# Reading an antibody interface on a DUF416 family protein, swap by swap

The target is a DUF416 family protein from Sphingobacteriaceae: MTVSEFTPILTRQINGLTNEQAVDFGLNICRRLLPEYIDFSQRNNWGDPDTLEDSIKFCIQNKTFQNVQFDKAKEFHEAVGLVIPDMDDFGDLDSSYALNASCAVLELLEFFLDGDKTHVLNISTYMTDTVDFKISETEPELTNEELDNHEKIVKELKYQLDLLKNNVA

The starting binder is an antibody Fv, with HC and LC each numbered sequentially along the chain shown: VH: EVQLVESGGGLVQPGGSLRLSCAASGFDLYSKSIHWVRQAPGKGLEWVASIRPNKDKTYYADSVKGRFTISADTSKNTAYLQMNSLRAEDTAVYYCARDARTVPIRGVFDYWGQGTLVTVSS VL: DIQMTQSPSSLSASVGDRVTITCRASQSIRFFLAWYQQKPGKAPKLLIYSARYLLSGVPSRFSGSRSGTDFTLTISSLQPEDFATYYCQQLLGNPWTFGEGTKVEIK

Computed backbone of the complex, before any changes:
């Protein structure tokens, strides 16, 4: 099953989540992507992994949406935005992995601000994109069909669907 | 709902100035890059300028560098394009656009305004 | 600057036809390419990002592919609402240049 075949299914399942379930799903991905940012930050002596980690902690602490501190969420959102790498500044592909990791955290914070589950779908897409980009860099001769059916892509999409079914249906 | 609304277009003589506005709603402009793209009558799309308000970084096409200035007022959730020393070849519909969040790279423009016409004619 | 050479500049096709539009980059842009659809009097609409991924809500008859520096937008079975002008855009580096456009007209 390709990304395009999974997307309508993922969209439907994500839209059916409670806010807490949506945050848990987003947190799973943000934590799995975080090492990409940490590695990039260390190699380039740039960025601030602590900002992403503190934002993740905030999301964990507020995932029930009871008494959410919206001013604090805005502060984290601003801080994360300042530490997203600009690919024009770094000139290599690992900046795009760090970009995806930091943008996933930013999307999760935006979900706290407006409640739009499209942010959670975007987080899912950042993960799938990261898997695809890594495959494309190591196996550049693959066709679109071979990429769509690649075991790592299929494994990631199945993992996300299983997370959604186990929590919602 | 994400919306971008351009305003400030009109008729101006060569050498004149105009300021375009891009009013954003449905998202926080502070966290998003905004781009200006123009389209001359019967022609294709041309990227003009970009701003990252959060990173205070601006970019310009060579054709407008030194004449146009992009800016943003995050308290009004509005981006601006100040156009000075206008030339006939600047005649175009000017669109503002937002970065897409669903891609690994900024610069994929997922939401666009409807555009505002600038006519530079003597 | 990275130049995007788009071809053809126009084509005529009937409903149900398979339509193929090509962009060639002047240097490697990897997969950093987007496709847009524009109808007369309207703003462009994003169809495809990262060369091959459809934006949510875009019909599955649209597809994108890459072969080196050659990028292709395909419409597998043209529909009446697909008569429009299509643009590619490279997104590797500024200036983020567009192709010249391909106008798809009813035959």
């Amino acid at each position: 099953m390709t990304v395009s075949e999974f997307t309508p299914i993922l969209t439907r399942q994500i839209n059916g989540l409670t806010n807490e379930q949506a945050v848990d799903f987003g947190l799973n991905i943000c934590r799995r992507l975080l090492p990409e940012y940490i590695d990039f930050s260390q190699r380039n002596n740039w960025g601030d992994p602590d900002t992403l980690e503190d934002s993740i902690k905030f999301c964990i602490q507020n995932k029930t949406f009871q008494n959410v501190q919206f001013d604090k969420a805005k502060e984290f959102h601003e801080a994360v935005g300042l530490v997203i790498p600009d690919m024009d500044d770094f000139g290599d592909l690992d900046s795009s992995y760090a970009l995806n990791a930091s943008c996933a955290v930013l999307e999760l914070l935006e979900f706290f601000l407006d409640g739009d589950k499209t942010h959670v779908l975007n987080i899912s897409t950042y993960m799938t994109d990261t898997v695809d980009f890594k495959i494309s860099e190591t196996e550049p001769e693959l066709t679109n069909e071979e990429l769509d059916n690649h075991e790592k892509i299929v494994k990631e999409l199945k993992y996300q669907l299983d997370l959604l079914k186990n929590n919602v249906a | 709902e994400v919306q971008l609304v351009e305003s400030g277009g009109g008729l101006v003589q060569p050498g004149g100035s105009l300021r375009l506005s891009c009013a954003a709603s449905g998202f926080d402009l502070y966290s998003k890059s905004i781009h200006w793209v123009r389209q001359a009558p019967g022609k294709g799309l041309e990227w003009v300028a970009s701003i990252r308000p959060n990173k205070d970084k601006t970019y310009y096409a060579d054709s407008v560098k030194g004449r146009f200035t992009i800016s943003a007022d995050t308290s009004k959730n509005t981006a601006y394009l100040q156009m000075n020393s206008l030339r006939a070849e600047d005649t175009a519909v000017y669109y503002c656009a937002r970065d897409a969040r669903t891609v690994p790279i900024r610069g994929v423009f997922d939401y666009w305004g409807q555009g505002t016409l600038v006519t530079v004619s003597s | 600057d990275i130049q995007m050479t788009q071809s053809p500049s126009s084509l005529s096709a009937s409903v149900g036809d398979r339509v193929t539009i090509t962009c060639r980059a002047s240097q490697s842009i990897r997969f950093f390419l987007a496709w847009y659809q524009q109808k007369p009097g309207k703003a462009p609409k994003l169809l495809i990002y990262s060369a091959r991924y459809l934006l949510s809500g875009v019909p599955s008859r649209f597809s994108g592919s890459r072969s080196g520096t050659d990028f292709t937008l395909t419409i597998s079975s043209l529909q009446p609402e697909d008569f429009a002008t299509y643009y590619c855009q490279q997104l590797l580096g500024n200036p983020w240049t567009f192709g010249e456009g391909t106008k798809v007209e009813i035959k």

The structures are computed, and so is every effect on binding, judged by how a structure prediction model scores the interface; nothing here is measured.

## 1. HC R106H

Does binding rise when R106 of the HC becomes histidine? No, predicted binding stays flat, and the template stays as it is. R106 sits in CDR-H3, where it forms salt bridges with target D86 and D88. H106 makes no steady contact with the target, and nearby HC P104 stops packing on target D129. Histidine is smaller and mostly uncharged at neutral pH, so the loss of the salt bridges makes sense. The flat result suggests that the template does not depend heavily on this charge.

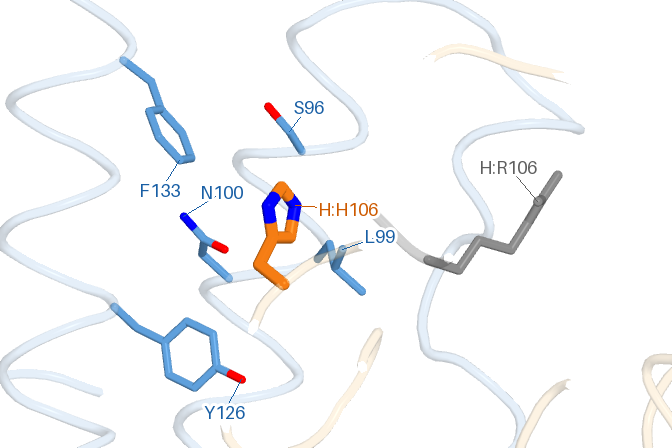
Close-up of HC R106H, with the old binder laid onto the mutant's pose, the old side chain in gray, the new one in orange and target residues S96, L99, N100, Y126 and F133 in blue. Throughout, dashed lines are the polar contacts of just the one model drawn; some don't hold up in repeat predictions, and the text doesn't count them.

## 2. LC F31I with LC R52H

Does the double mutant LC F31I, R52H enhance binding of the binder to the target? No, it is predicted to reduce binding, so the template is kept. In CDR-L1, F31 packs on target F133 and S136. In CDR-L2, R52 forms salt bridges with target D132 and D148 and packs on N144 and L147. The mutant's modelled pose is too uncertain to show what replaces these contacts. Losing aromatic surface at 31 and positive charge at 52 could each hurt, and this pair cannot say which matters more.

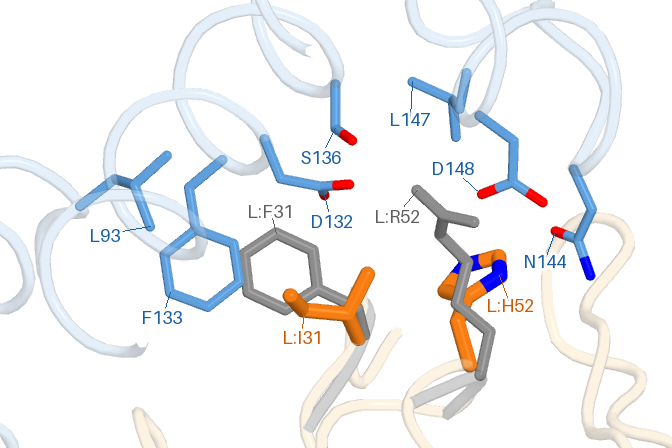
Close-up of LC R52H and LC F31I, with the mutant laid onto the template's pose and target residues L93, D132, F133, S136, N144, L147 and D148 drawn.

## 3. HC S31R

Is HC S31R tolerated without loss of affinity? Yes, it is tolerated, with predicted affinity unchanged, and the template does not move. S31, in CDR-H1, only grazes target H77, L106 and E110. R31 reaches further: it packs on H77 and E110 and forms a salt bridge with target D114. Meanwhile, HC T102 stops packing on target N122. The longer, charged side chain plausibly accounts for the new salt bridge, but the contacts do not show why the extra reach brings no predicted gain.

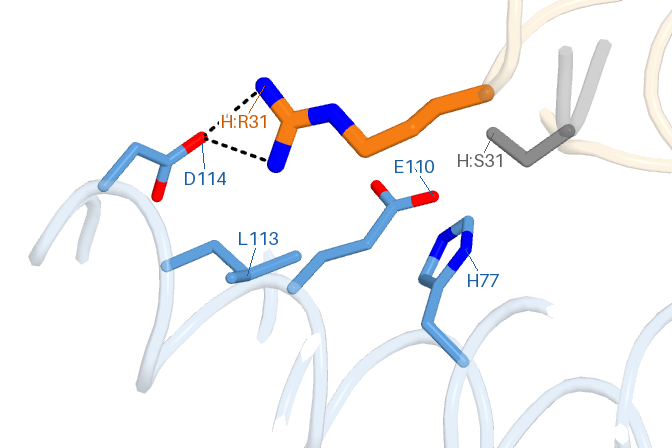
Close-up of HC S31R, with target residues H77, E110, L113 and D114 drawn.

## 4. LC R52Q

Does binding rise after LC R52Q? No, modelled binding falls, and the template is retained. This swap tests R52 alone, the CDR-L2 residue that bridges to target D132 and D148 and packs on N144 and L147, all on helices. The pose around Q52 is not reliable enough to read new contacts. Glutamine is polar but uncharged, so it cannot form a salt bridge with either aspartate, which is a likely reason for the drop.

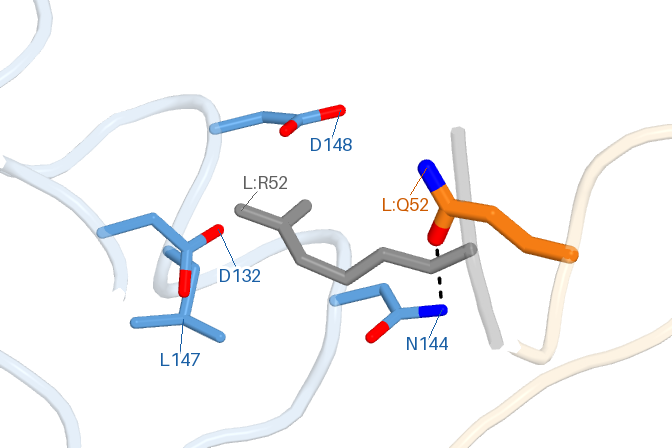
Close-up of LC R52Q, with target residues D132, N144, L147 and D148 drawn.

## 5. LC R52H with LC Y53R

Does the double mutant LC R52H, Y53R enhance binding? No, predicted binding is unaltered, and the template carries on unchanged. H52 keeps part of the old role, with an H-bond to target D132 and packing on L147, but the salt bridges of R52 are gone. Next to it, Y53 gives up its packing on target V3 and D132 and its H-bond to D132, while R53 forms a salt bridge with target D129. HC T102 also loses its packing on N122. One inference is that the positive charge arriving at 53 offsets the charge leaving 52, though the two swaps are not separated here.

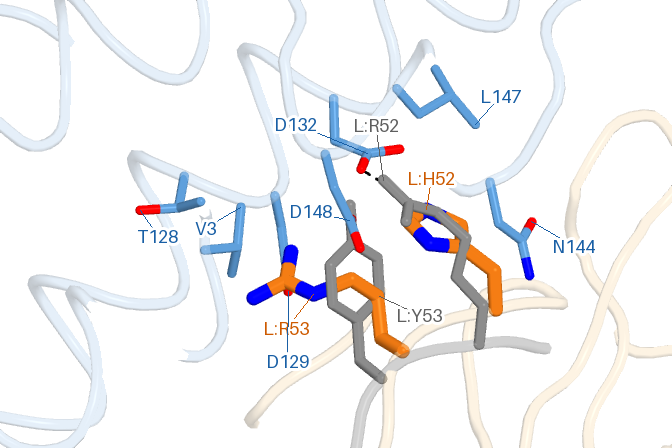
Close-up of LC R52H and LC Y53R, with target residues V3, T128, D129, D132, N144, L147 and D148 drawn.

## 6. HC N54S with HC P104G

Is the pair HC N54S, P104G tolerated without loss of affinity? Yes, with predicted affinity unchanged; the template stays put. In CDR-H2, the N54 side chain H-bonds to the backbone of target G81 and packs on that residue, whereas S54 only brushes G81 and L82. In CDR-H3, P104 packs on target D129 and F133, whereas G104 lightly touches N100, T125, Y126 and D129. LC W96 now packs on target D88. Both new side chains are smaller, which fits the thinner contacts. The new W96 contact may compensate, but a flat pair can also hide opposite effects.

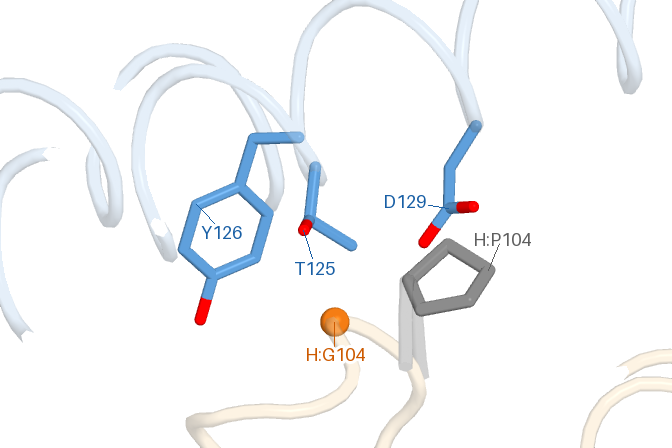
Close-up of HC P104G, with the old binder laid onto the mutant's pose and target residues T125, Y126 and D129 drawn.

## 7. HC R52S with HC Y59F

Does binding rise after HC R52S and Y59F together? No, it is predicted to fall, and the template is kept. Both residues belong to CDR-H2 and both meet target D86, in a loop: R52 through packing and a salt bridge, Y59 through an H-bond. The mutant's pose is too unsure to show what S52 and F59 do. Serine has no charge and phenylalanine lacks tyrosine's hydroxyl, so the pair probably weakens the hold on D86. Neither swap can be blamed alone.

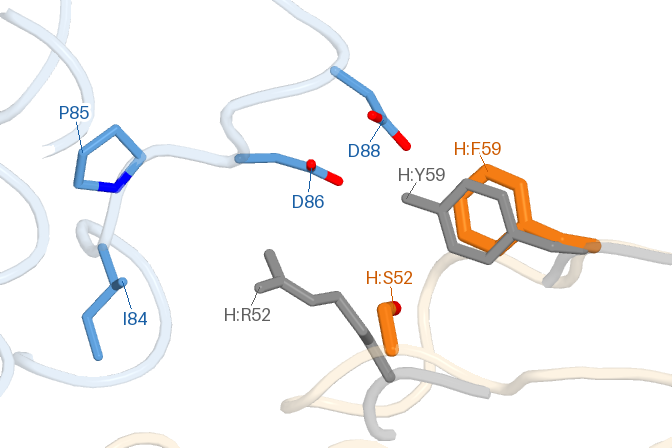
Close-up of HC R52S and HC Y59F, with the mutant laid onto the template's pose and target residues I84, P85, D86 and D88 drawn.

## 8. HC Y59P

Does the HC Y59P mutant enhance binding? No, predicted binding is unaltered, and the template remains. P59 has no steady contact with the target, so the H-bond from Y59 to target D86 disappears. Elsewhere, HC R106 starts packing on target L99 while HC T102 stops packing on N122. Proline cannot replace the tyrosine hydroxyl, yet nothing is lost overall, which suggests that this single H-bond is dispensable in the template.

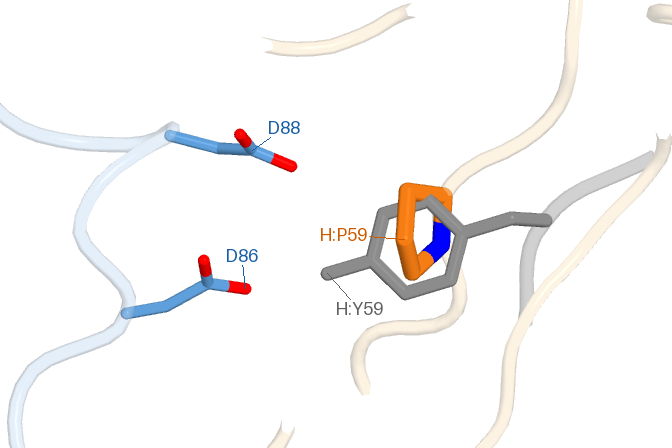
Close-up of HC Y59P, with target residues D86 and D88 drawn.

## 9. HC I105P

Is HC I105P tolerated without loss of affinity? Yes, it is tolerated, with computed affinity unchanged, and the template stands. I105, in CDR-H3, packs on target M87. P105 makes no steady contact, and neighboring HC P104 no longer packs on D129. Both side chains are nonpolar, but proline is smaller, which may be why it misses M87. That contact appears to add little to the template's predicted binding.

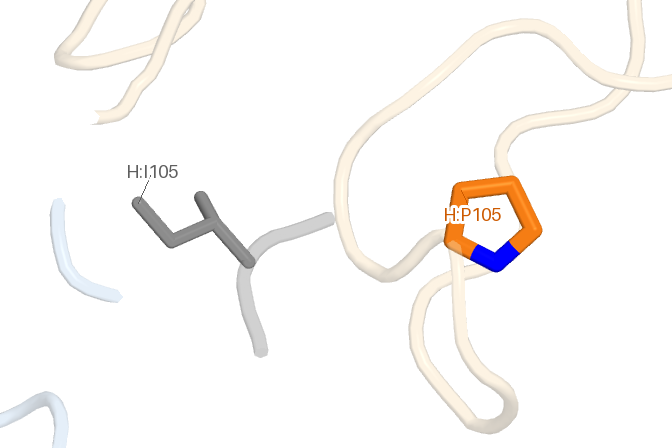
Close-up of HC I105P, with the old binder laid onto the mutant's pose and no target residue close enough to be drawn.

## 10. LC L92I

Does binding rise after LC L92I? No, it is expected to stay flat, so the template is unchanged. L92, in CDR-L3, barely meets target D88; I92 is just as light a neighbor to M87 and D88. HC T102 again loses its packing on N122. Leucine and isoleucine are similar in size and equally greasy, so a small effect is unsurprising.

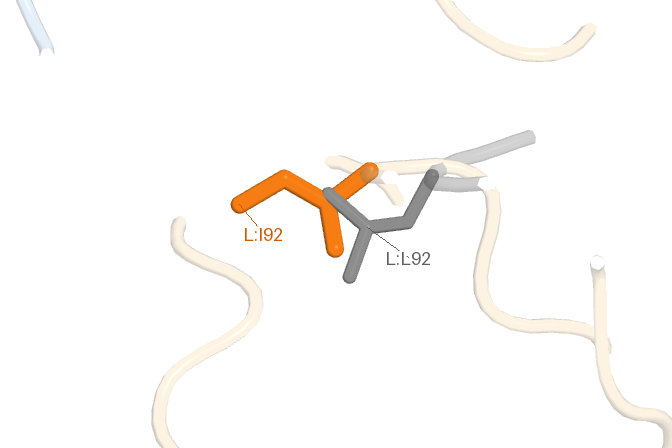
Close-up of LC L92I, with no target residue close enough to be drawn.

## 11. LC R52K with LC Y53F

Does the double mutant LC R52K, Y53F enhance binding? No, it is predicted to reduce binding, and the template holds. K52 keeps the positive charge that R52 offers to target D132 and D148, while F53 keeps the ring of Y53 but not the hydroxyl that could H-bond to D132. No trustworthy pose shows how the new side chains sit. Charge alone at 52 therefore does not seem to rescue this pair, though the loss of the tyrosine hydroxyl may share the blame.

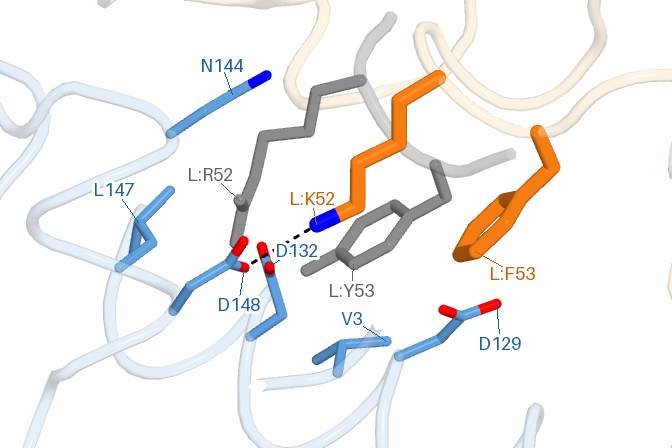
Close-up of LC R52K and LC Y53F, with target residues V3, D129, D132, N144, L147 and D148 drawn.

## 12. LC N94H

Is LC N94H tolerated without loss of affinity? Yes, with predicted affinity unchanged; the template is not replaced. N94, in CDR-L3, scarcely touches target D88. H94 both H-bonds to D88 and packs on it, while LC F31 stops packing on target S136. Histidine's larger ring plausibly explains the fuller contact, and the loss at F31 may cancel its value.

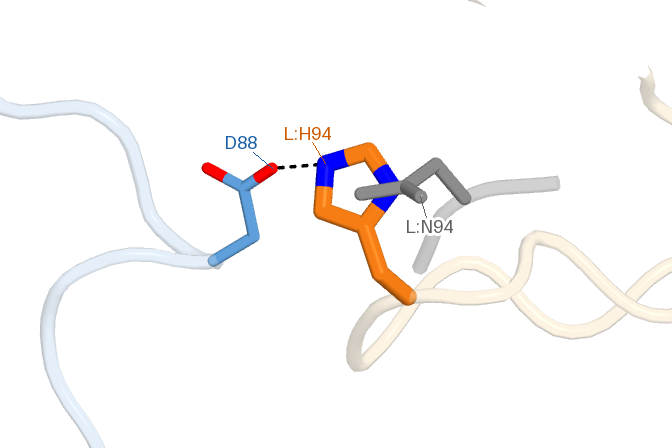
Close-up of LC N94H, with target residue D88 drawn.

## 13. LC R52I

Does binding rise after LC R52I? No, modelled binding falls, and the template stays. The swap removes the salt bridges to target D132 and D148 and puts a greasy side chain in their place. Isoleucine might in principle still pack near target L147, but the pose is too uncertain to tell. An uncharged side chain facing two aspartates is a likely cause of the drop.

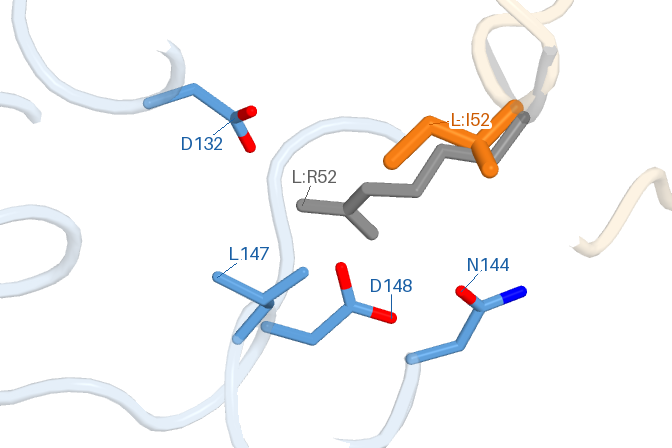
Close-up of LC R52I, with the mutant laid onto the template's pose and target residues D132, N144, L147 and D148 drawn.

## 14. HC S31W with LC L92V

Does the double mutant HC S31W, L92V in the LC enhance binding? Yes, it is predicted to enhance binding, and it becomes the new template. Where S31 only grazes the target, W31 packs on helix residues H77, E78 and G81. V92 packs on target L93, which L92 does not. HC P104 also gains packing on Y126 and LC W96 on D88, while HC T102 loses N122. Tryptophan's broad aromatic surface is a plausible source of the gain, but the pair leaves the credit unassigned.

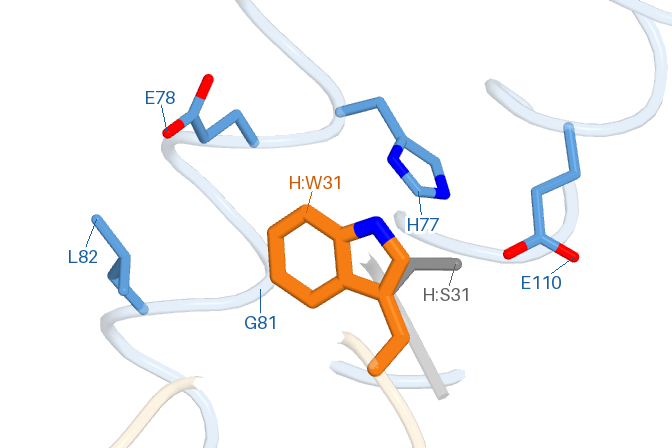
Close-up of HC S31W, with target residues H77, E78, G81, L82 and E110 drawn.

## 15. HC N54L

Is HC N54L tolerated without loss of affinity? Yes, and predicted affinity even improves, by a large margin; this mutant is the new template. In the template it replaces, N54 only skims target G81 and L82. L54 packs on both and on E78, and neighboring HC K55 gains a salt bridge with target D86. Leucine is greasier than asparagine, so it likely suits the nonpolar surface of L82 better.

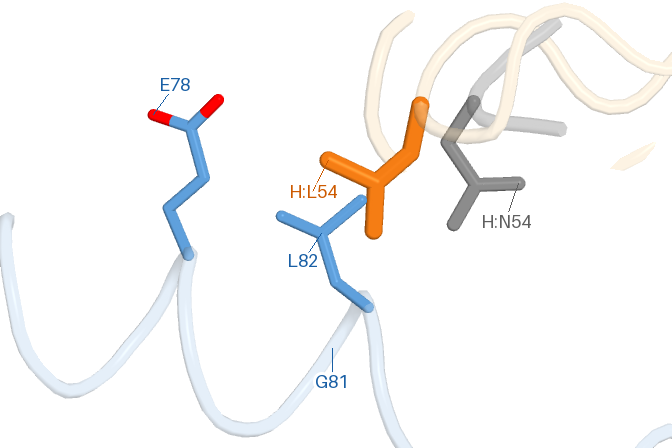
Close-up of HC N54L, with target residues E78, G81 and L82 drawn.

## 16. HC T102Y

Does binding rise after HC T102Y? Yes, it is predicted to rise, and the mutant becomes the template. T102, in CDR-H3, barely touches target Y126. Y102 packs on target I84, D86, C103 and L106, H-bonds to D86, and makes a backbone H-bond to Y126. Around it, HC W31 gains packing on G81 and L106, and HC R52 adds a salt bridge with D89. Tyrosine's large ring and hydroxyl plausibly let one side chain serve both greasy and acidic neighbors.

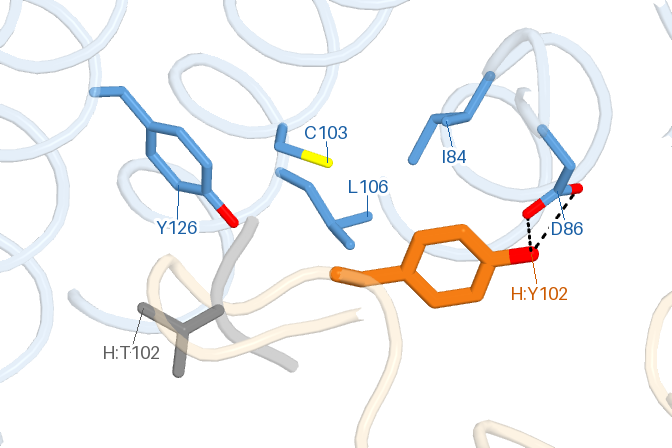
Close-up of HC T102Y, with the old binder laid onto the mutant's pose and target residues I84, D86, C103, L106 and Y126 drawn.

This last mutant is the best design of the run, predicted to bind far better than the start: VH: EVQLVESGGGLVQPGGSLRLSCAASGFDLYWKSIHWVRQAPGKGLEWVASIRPLKDKTYYADSVKGRFTISADTSKNTAYLQMNSLRAEDTAVYYCARDARYVPIRGVFDYWGQGTLVTVSS VL: DIQMTQSPSSLSASVGDRVTITCRASQSIRFFLAWYQQKPGKAPKLLIYSARYLLSGVPSRFSGSRSGTDFTLTISSLQPEDFATYYCQQLVGNPWTFGEGTKVEIK

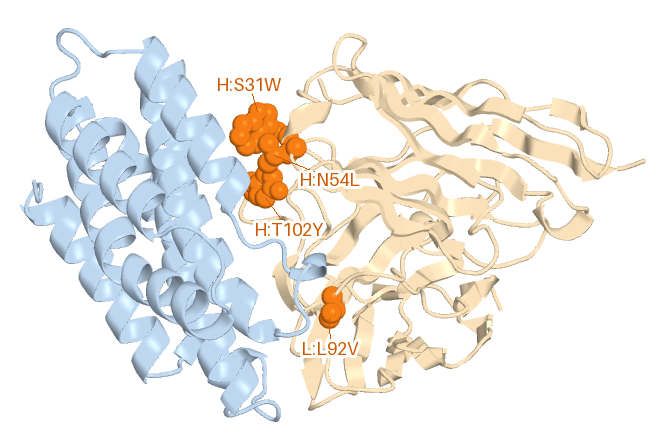
The whole final complex, with the target in pale blue, the binder in pale orange and the side chains that differ from the start as orange spheres.

## What this target wants from a binder

The predictions favor greasy or aromatic bulk from the HC against the target's H77 to L82 helix stretch and nearby L106. Leucine at HC 54 has the clearest support, since it is tested alone and gains most; serine there, paired with P104G, changes nothing. Tyrosine at HC 102 also earns its gain alone. Tryptophan at HC 31 looks useful, but it arrives with LC L92V, and arginine at the same position is flat.

They also favor positive charge facing the target's aspartates. LC R52, opposite D132 and D148, is the position to protect: glutamine and isoleucine each lower predicted binding alone, and lysine does so alongside Y53F. Histidine falls with F31I but holds level with Y53R, perhaps because the new arginine supplies charge next door. HC R52, facing D86, D88 and D89 in the final design, is probably worth keeping too, since its loss together with Y59F is unfavorable while Y59P alone is neutral.

HC 59, 105 and 106 and LC 94 tolerate the single swaps tried, though only in the starting design. The main things to avoid are uncharged replacements at LC 52 and trust in contacts alone: HC S31R and LC N94H both gain contacts without any predicted gain in binding.